# Designing a Minibinder Against an ANTAR Domain-Containing Protein

The target is an ANTAR domain-containing protein from Mycobacterium sp. IEC1808; the sequence shown may be one domain of it.

Target sequence: METAHPRPDWPADSGVWQATGIIMNRFDLDSEHALDVLRRMSQRCMRPMWRVAEEVIRHNDPVRAFQRLEEDGLGPG

Starting binder, a 77-residue minibinder: MSEEEEEEEEEDRKARVQLDMLEIAIRPIIEQAKNMSEESREEMIENLTEAAEELEEQGAEEAAEMLKEAIKTLREA

Backbone model:
């Protein structure tokens, strides 16, 4: 008989890990290198990683997320 | 500004965002590939070479050049 094992996840702050998973799938990277992509996106658009992760999750795509983050940096225009 | 100029500027902006995202992802991809076996790395080089040729045929010369530099880096590792 199998028992359920709840995994210990960080409560309210799993967005970075979700975005990492999306990036892993998009570029066929392991988790270490996908997290590096997320970090580089954060540095390039000058936004904190949680903000970038939020956009990656919203669009289910790091490329579209990056485009959106860059458009926000141009102002409401 | 004419509609043609606005469309050209928008296409240029989108192309720059896509190039920036490729530049961000290409470094982690290279580092992951360096940890692969020599056989797997050679297979990835072949795939990247084909992708670069396809990009050139589509007129995406800057993206193709990034892939060619990545291929050179992998062969020199």
């Amino acid at each position: 008989m199998e028992t359920a094992h709840p995994r210990p996840d960080w409560p309210a702050d799993s967005g970075v890990w979700q975005a990492t998973g999306i990036i892993m799938n998009r570029f066929d990277l392991d988790s270490e290198h996908a997290l590096d992509v997320l970090r580089r996106m954060s540095q390039r658009c000058m936004r904190p990683m949680w903000r970038v992760a939020e956009e990656v999750i919203r669009h289910n795509d790091p490329v579209r997320a990056f485009q959106r983050l860059e458009e926000d940096g141009l102002g409401p225009g | 500004m004419s509609e043609e100029e606005e469309e050209e500027e928008e296409e240029d902006r989108k192309a720059r965002v896509q190039l920036d995202m490729l530049e961000i992802a290409i470094r982690p991809i290279i580092e992951q590939a360096k940890n692969m076996s020599e056989e797997s790395r050679e297979e990835m080089i072949e795939n990247l070479t084909e992708a670069a040729e396809e990009l050139e045929e589509q007129g995406a010369e800057e993206a193709a050049e990034m892939l060619k530099e990545a291929i050179k880096t992998l062969r020199e590792a």

The structures and binding outcomes described here were all computed from predicted interfaces, and none has been measured.

1. The first candidate carried p.Met21Tyr + p.Pro28Tyr, both in helix 1 of the binder. In the starting design, Met21 lay against target Phe27, Met41, Pro62, Val63 and Phe66, while Pro28 contacted target His33, Asp36, Val37 and Arg40. The pair was predicted to impair binding, and the starting design remained the baseline. The model gave no reliable placement for either tyrosine, so new contacts cannot be read. One possible reason is that two bulkier side chains, each with a polar hydroxyl, fitted poorly where compact nonpolar ones had been.

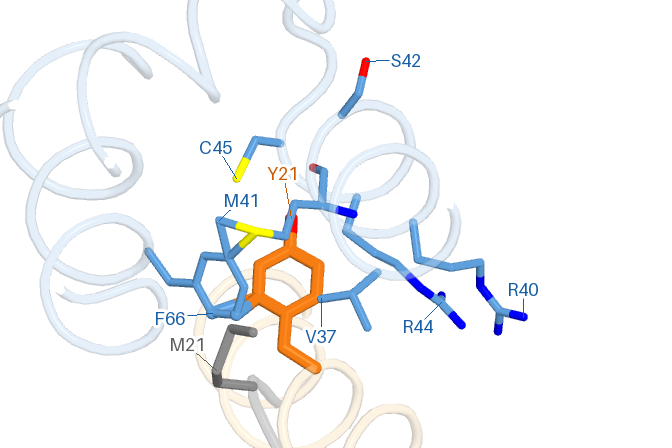
Close-up of p.Met21Tyr, with the old side chain in gray, the new one in orange and target residues, including Val37, Arg40, Met41 and Phe66, in blue. Dashes in these pictures mark polar contacts in a single prediction; the text goes by what most predictions agree on, which may be fewer bonds.

2. The next candidate combined p.Ile24Arg + p.Ala25Asp, neighbors in helix 1. Ile24 had been packed among target Val37, Arg40, Met41, Arg44 and Phe66, and Ala25 against target Phe27. The modelled interaction became much weaker, and the baseline was unchanged. Neither new side chain was placed with confidence. The likely problem is charge: both mutations put it where nonpolar side chains had been, and Arg24 would also have faced a region containing target Arg40 and Arg44. The two effects cannot be separated.

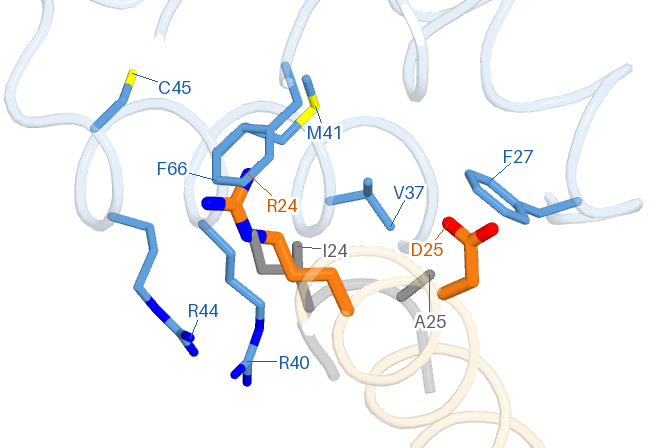
Close-up of p.Ile24Arg + p.Ala25Asp laid onto the earlier design's pose, with target Phe27, Val37, Arg40, Met41, Arg44 and Phe66.

3. Here p.Ser40Gly, in helix 2, was joined to p.Leu74Ile, in helix 3. Neither original residue had a steady contact with the target. The candidate ranked better in the predictions and became the new baseline. Gly40 and Ile74 did not touch the target steadily either, so the interface contacts do not explain the gain. An effect on the binder's own fold is conceivable, but nothing here shows it, and neither mutation can be credited alone.

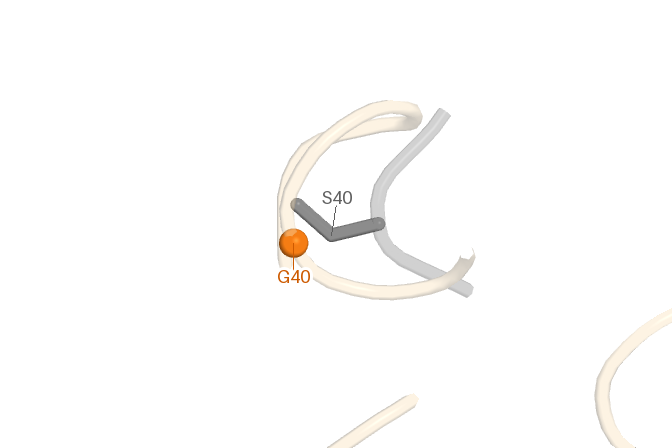
Close-up of p.Ser40Gly, where no target residue is close enough to be drawn.

4. A single mutation followed, p.Met44Lys in helix 2. Met44 had only grazed Asp28, a loop residue of the target. The change was predicted to stabilize the complex, and Lys44 was carried forward in the new baseline. Its side chain formed a salt bridge with target Asp28 and a hydrogen bond to that residue's backbone. A positive charge beside an acidic residue is a plausible reason for the improvement, and because the mutation was made alone, the gain belongs to it.

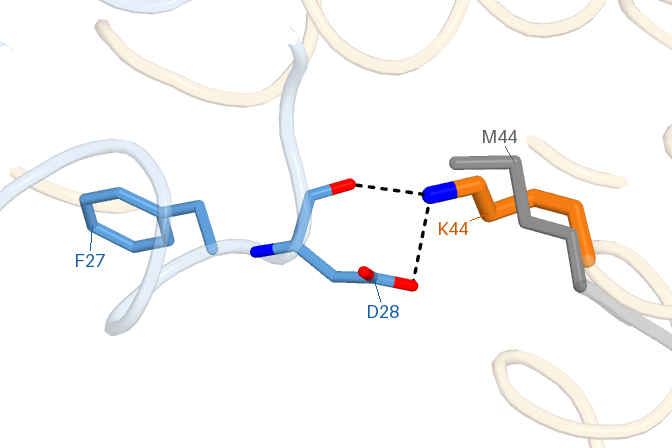
Close-up of p.Met44Lys, with target Phe27 and Asp28.

5. The mutation p.Ile24Leu revisited helix 1, where Ile24 contacted target Val37, Arg40, Met41, Arg44 and Phe66. The predicted binding was essentially unchanged, and the baseline stayed in place. Leu24 kept all of these neighbors except Val37, and the salt bridge between binder Glu23 and target Arg44 disappeared from the model. Leucine is as nonpolar as isoleucine and similar in size, which probably explains why the swap was tolerated.

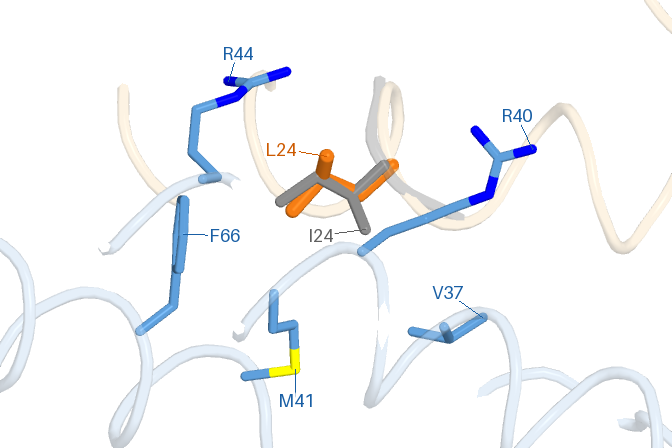
Close-up of p.Ile24Leu, with target Val37, Arg40, Met41, Arg44 and Phe66.

6. Two helix 1 mutations were combined as p.Met21Phe + p.Arg27His. Met21 rested on target Phe27, Met41, Pro62, Val63 and Phe66; Arg27 lay along target Arg40. The candidate ranked level with the baseline, which was retained. Phe21 kept every contact of Met21 and added target Val37, whereas His27 made only slight contact with Arg40. Nearby, Ala25 moved from target Phe27 to Val37, and the Glu23 salt bridge with Arg44 was lost. A large nonpolar ring seems to suit the site at position 21, though any separate effects of the two mutations could have offset each other.

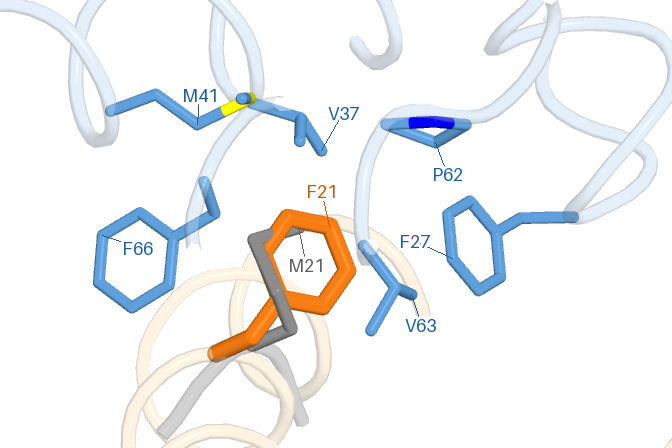
Close-up of p.Met21Phe, with target Phe27, Val37, Met41, Pro62, Val63 and Phe66.

7. Position 27 was then changed alone, by p.Arg27Lys. Arg27 packed against target Arg40 despite their matching positive charges. No clear change in predicted binding resulted, and the baseline was kept. Lys27 occupied the same place, with the same contact and the same unfavorable pairing of charges. This conservative exchange left the local chemistry almost as it was, which fits the flat result.

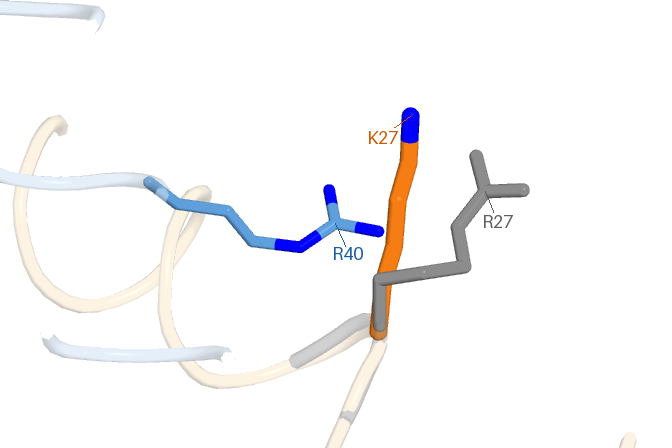
Close-up of p.Arg27Lys, with target Arg40.

8. Four helix 1 mutations were made together: p.Met21Leu + p.Glu23Asp + p.Glu31Ala + p.Gln32Leu. Met21 had its nonpolar cluster, Glu23 a salt bridge with target Arg44, and Glu31 a faint touch on target His33. Gln32 packed on target Leu29 and His33, and its side chain hydrogen-bonded to the backbone of Asp28 and Asp30. The candidate was predicted to bind far worse and was not carried forward. Leu21 lost target Phe27, Asp23 kept its salt bridge, and Leu32 kept its packing but not its hydrogen bonds. Pro28 also lost contact with Asp36 and Arg40. The missing polar contacts of Gln32 may have contributed, but the combination does not isolate them.

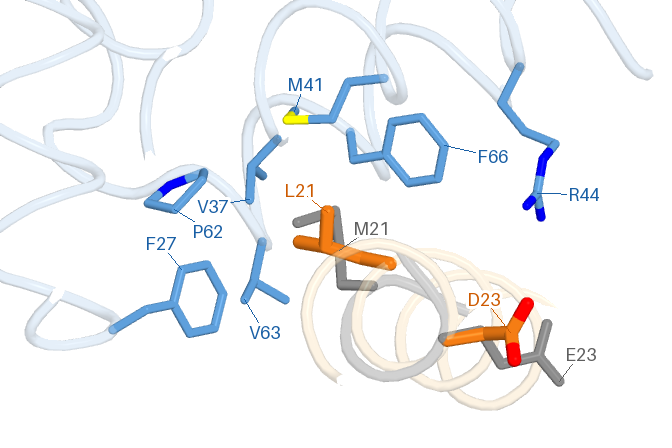
Close-up of p.Met21Leu + p.Glu23Asp, with target Phe27, Met41, Arg44, Pro62, Val63 and Phe66.

9. The single mutation p.Ala25Ile enlarged a small helix 1 residue that packed on target Phe27. The predicted binding barely moved, and Ala25 remained in the baseline. Ile25 held on to Phe27 and also reached target Val37. The added nonpolar surface was evidently accommodated in the model, yet the extra contact brought no clear benefit.

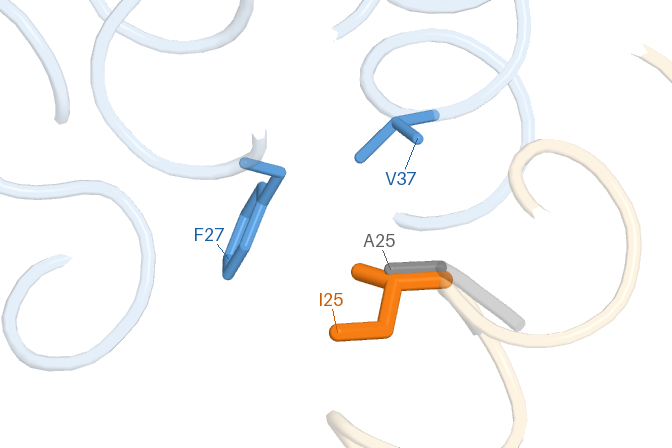
Close-up of p.Ala25Ile, with target Phe27 and Val37.

10. This candidate paired p.Pro28Ile, in helix 1, with p.Lys44Met, in helix 2. Pro28 contacted target His33, Asp36, Val37 and Arg40, while Lys44 held target Asp28 through its salt bridge and hydrogen bond. The pair was predicted to destabilize the complex strongly, leaving the baseline as it was. Ile28 kept the proline's contacts and added Leu29, but Met44 only brushed Asp28, and Arg27 no longer packed on Arg40. Losing the lysine's charge pairing probably contributed, given the fourth trial; how much Ile28 added is unclear.

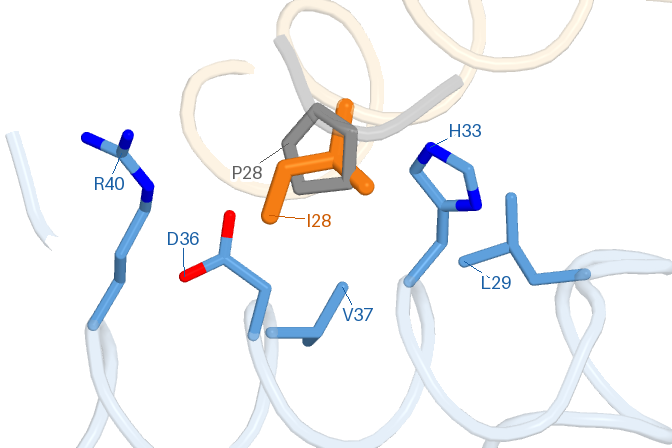
Close-up of p.Pro28Ile, with target Leu29, His33, Asp36, Val37 and Arg40.

11. In helix 1, p.Gln18Trp was combined with p.Pro28Tyr. Gln18 had barely reached target Val63, and Pro28 sat against His33, Asp36, Val37 and Arg40. The candidate ranked worse, so the baseline stood. Trp18 gained a broad set of contacts, including target Phe27, His59, Pro62 and Phe66, and Tyr28 added Leu29 and a hydrogen bond to Arg40. The binder's pose shifted, however, and Met21 lost target Val63 and Phe66. Accommodating two large aromatic side chains may have disturbed packing that was already good.

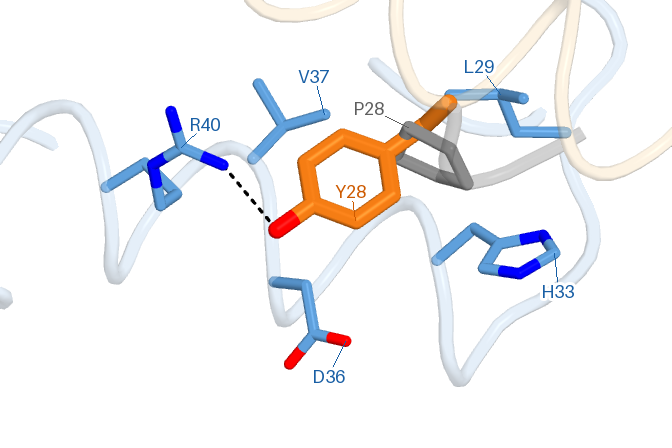
Close-up of p.Pro28Tyr, with target Leu29, His33, Asp36, Val37 and Arg40.

12. Another helix 1 pair was p.Pro28Ile + p.Glu31Ser. Pro28 had the contacts already described, and Glu31 only skimmed target His33. Binding was predicted to be impaired, and neither mutation was kept. Ile28 again covered the proline's neighbors plus Leu29, and Ser31 touched His33 as lightly as before. Elsewhere, Glu23 lost its salt bridge with Arg44, Ile24 its contact with Met41, and Arg27 its packing on Arg40. These losses may outweigh the added contact at position 28, but they cannot be assigned to one mutation.

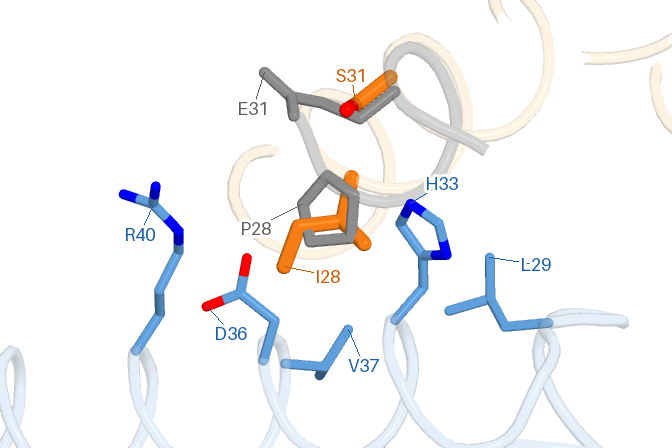
Close-up of p.Pro28Ile + p.Glu31Ser, with target Leu29, His33, Asp36, Val37 and Arg40.

13. Four mutations came together in p.Lys14Leu + p.Glu23Ile + p.Pro28Ala + p.Lys44Glu, the last in helix 2 and the others in helix 1. Lys14 barely touched target Gln67, Glu23 was salt-bridged to Arg44, Pro28 packed on its usual neighbors, and Lys44 was paired with Asp28. The modelled interaction got weaker, and the baseline was unchanged. Leu14 reached Glu71, but Ile23 had no steady contact, Ala28 kept only Leu29, and Glu44 placed a negative charge near Asp28. Lost charge pairing and lost packing both offer reasonable explanations.

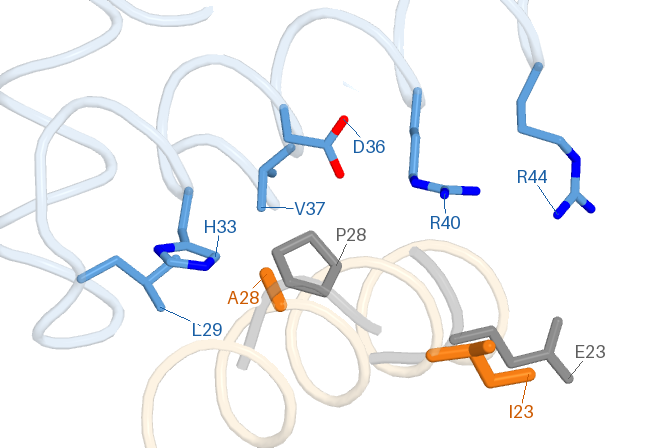
Close-up of p.Pro28Ala + p.Glu23Ile, with target Leu29, His33, Asp36, Val37, Arg40 and Arg44.

14. The helix 1 pair p.Pro28Thr + p.Gln32Phe altered the proline against His33, Asp36, Val37 and Arg40, and the glutamine that packed on Leu29 and His33 while hydrogen-bonding to the backbone of Asp28 and Asp30. Predicted binding fell sharply, and the baseline was retained. Neither new residue had a dependable modelled position. Phenylalanine cannot replace the hydrogen bonds of glutamine's side chain, which may be part of the cause, but the contribution of Thr28 is unknown.

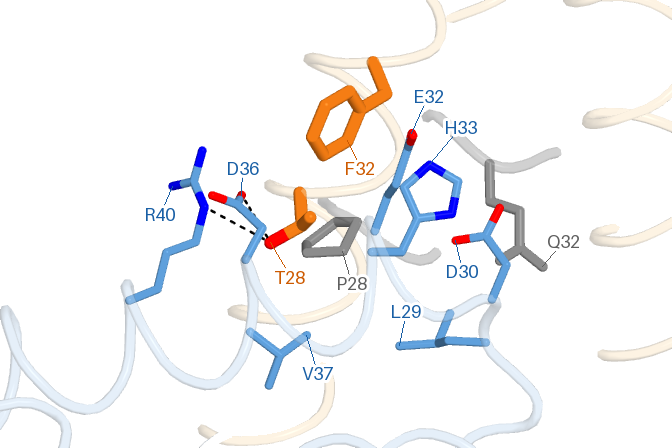
Close-up of p.Pro28Thr + p.Gln32Phe, with target Leu29, Asp30, His33, Asp36, Val37 and Arg40.

15. Helix 1 next received p.Arg13Tyr + p.Val17Gln + p.Asp20Glu + p.Met21Ala. Arg13 brushed target Gln67 and Glu71, Val17 packed on Phe66 and Gln67, Asp20 lay near the like-charged Glu70, and Met21 filled its nonpolar cluster. The candidate was predicted to bind less well and was set aside. Tyr13 barely touched Glu71, Gln17 lost Phe66, Glu20 remained near Glu70, and Ala21 kept only Val63. The reduced nonpolar contact at positions 17 and 21 is a likely reason, although the mutations were not separated.

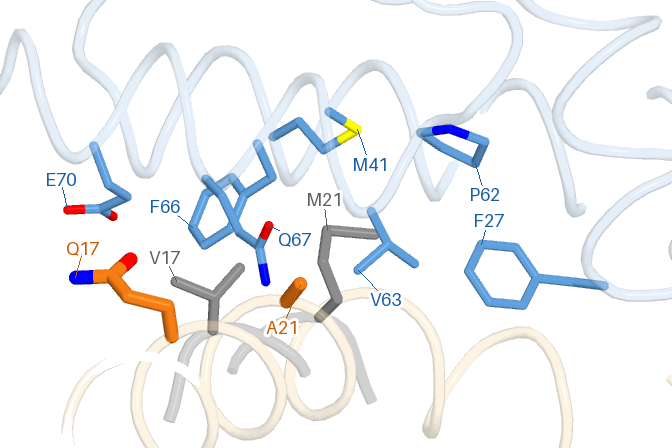
Close-up of p.Met21Ala + p.Val17Gln, with target Phe27, Met41, Pro62, Val63, Phe66 and Gln67.

16. The single mutation p.Arg27Leu replaced the helix 1 arginine that packed on target Arg40. Its predicted effect was negligible, and Arg27 stayed in the baseline. Leu27 still packed on Arg40. Removing the positive charge also removed a like-charge pairing, but the flat outcome suggests that charge matters little at this position.

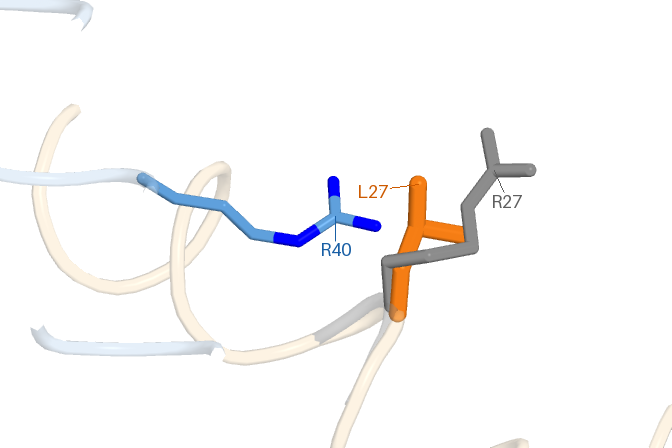
Close-up of p.Arg27Leu, with target Arg40.

17. A charge reversal, p.Glu31Arg, was made in helix 1, where Glu31 only grazed target His33. The complex was predicted to be about as stable as before, so the baseline did not change. Arg31 packed on and hydrogen-bonded to His33 and formed a salt bridge with Asp36. It also came near the positive charge of Arg40, and Arg27 lost its packing there. The new attractions may have been offset by these costs.

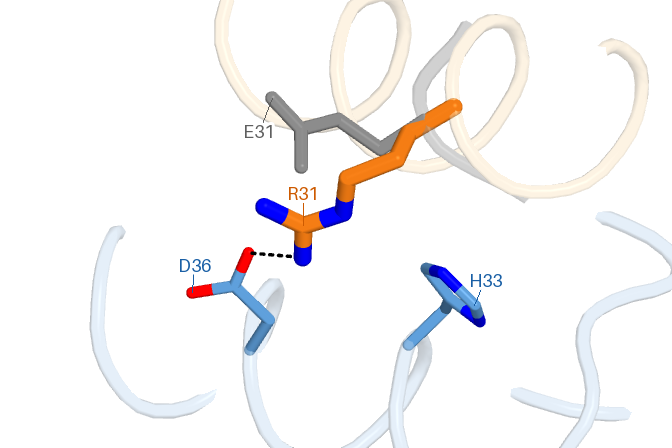
Close-up of p.Glu31Arg, with target His33 and Asp36.

18. This candidate combined p.Arg13Tyr + p.Lys14Gln + p.Val17Ile in helix 1 with p.Glu54Asn in helix 2. Arg13 and Lys14 had touched the target only lightly, Val17 packed on Phe66 and Gln67, and Glu54 had no steady contact. The set was predicted to improve binding and became the new baseline. Tyr13 packed on Gln67 and hydrogen-bonded to Glu71, while Ile17 kept its neighbors and added Glu70. Gln14 still made only light contact, and Asn54 made none that was steady. The larger nonpolar side chain at position 17 and the new contacts of Tyr13 may have helped, but the shares are unresolved.

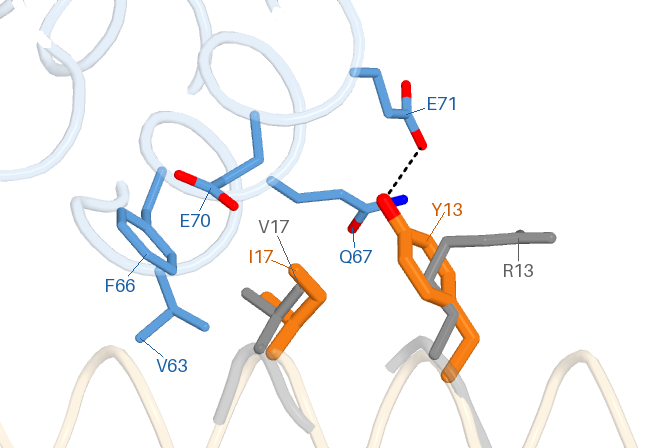
Close-up of p.Val17Ile + p.Arg13Tyr, with target Val63, Phe66, Gln67, Glu70 and Glu71.

The candidate from the eighteenth trial was the best overall, predicted to bind far better than the starting design. It combines the mutations at positions 13, 14, 17, 40, 44, 54 and 74.

Final binder: MSEEEEEEEEEDYQARIQLDMLEIAIRPIIEQAKNMSEEGREEKIENLTEAAENLEEQGAEEAAEMLKEAIKTIREA

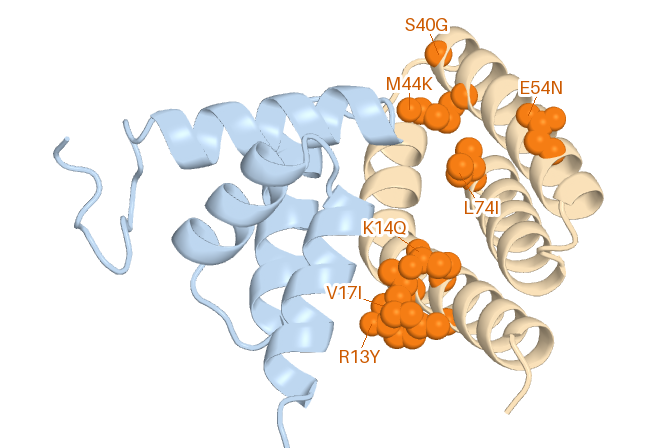
The whole final complex, with the target in pale blue, the binder in pale orange and the side chains that differ from the start as orange spheres.

## What this target wants from a binder

The predictions favor a nonpolar stripe along helix 1 of the binder. Position 21 should carry a large nonpolar side chain: methionine served well and phenylalanine was tolerated, while tyrosine, leucine and alanine appeared only in weaker combinations. Position 24 suits isoleucine or leucine, and position 25 accepts alanine or isoleucine; charge at this pair is best avoided. At position 17, valine or isoleucine is favored over glutamine, though neither comparison was isolated.

Proline is the safest choice at position 28, since every combination that replaced it ranked worse, even when contacts increased. Glutamine at position 32 is worth keeping for its hydrogen bonds to the target's loop, with the caution that its replacements were never tested alone. Position 44 calls for a positive charge facing target Asp28; lysine has the clearest support of any mutation here, and a negative charge should be avoided.

Position 27 is permissive, and arginine at 31 brought no clear gain. Tyrosine at 13 appeared in both a better and a worse combination, so its value depends on its partners or remains uncertain. More contacts did not reliably mean better predicted binding: it is safer to preserve the nonpolar packing and match the charges than to add bulk.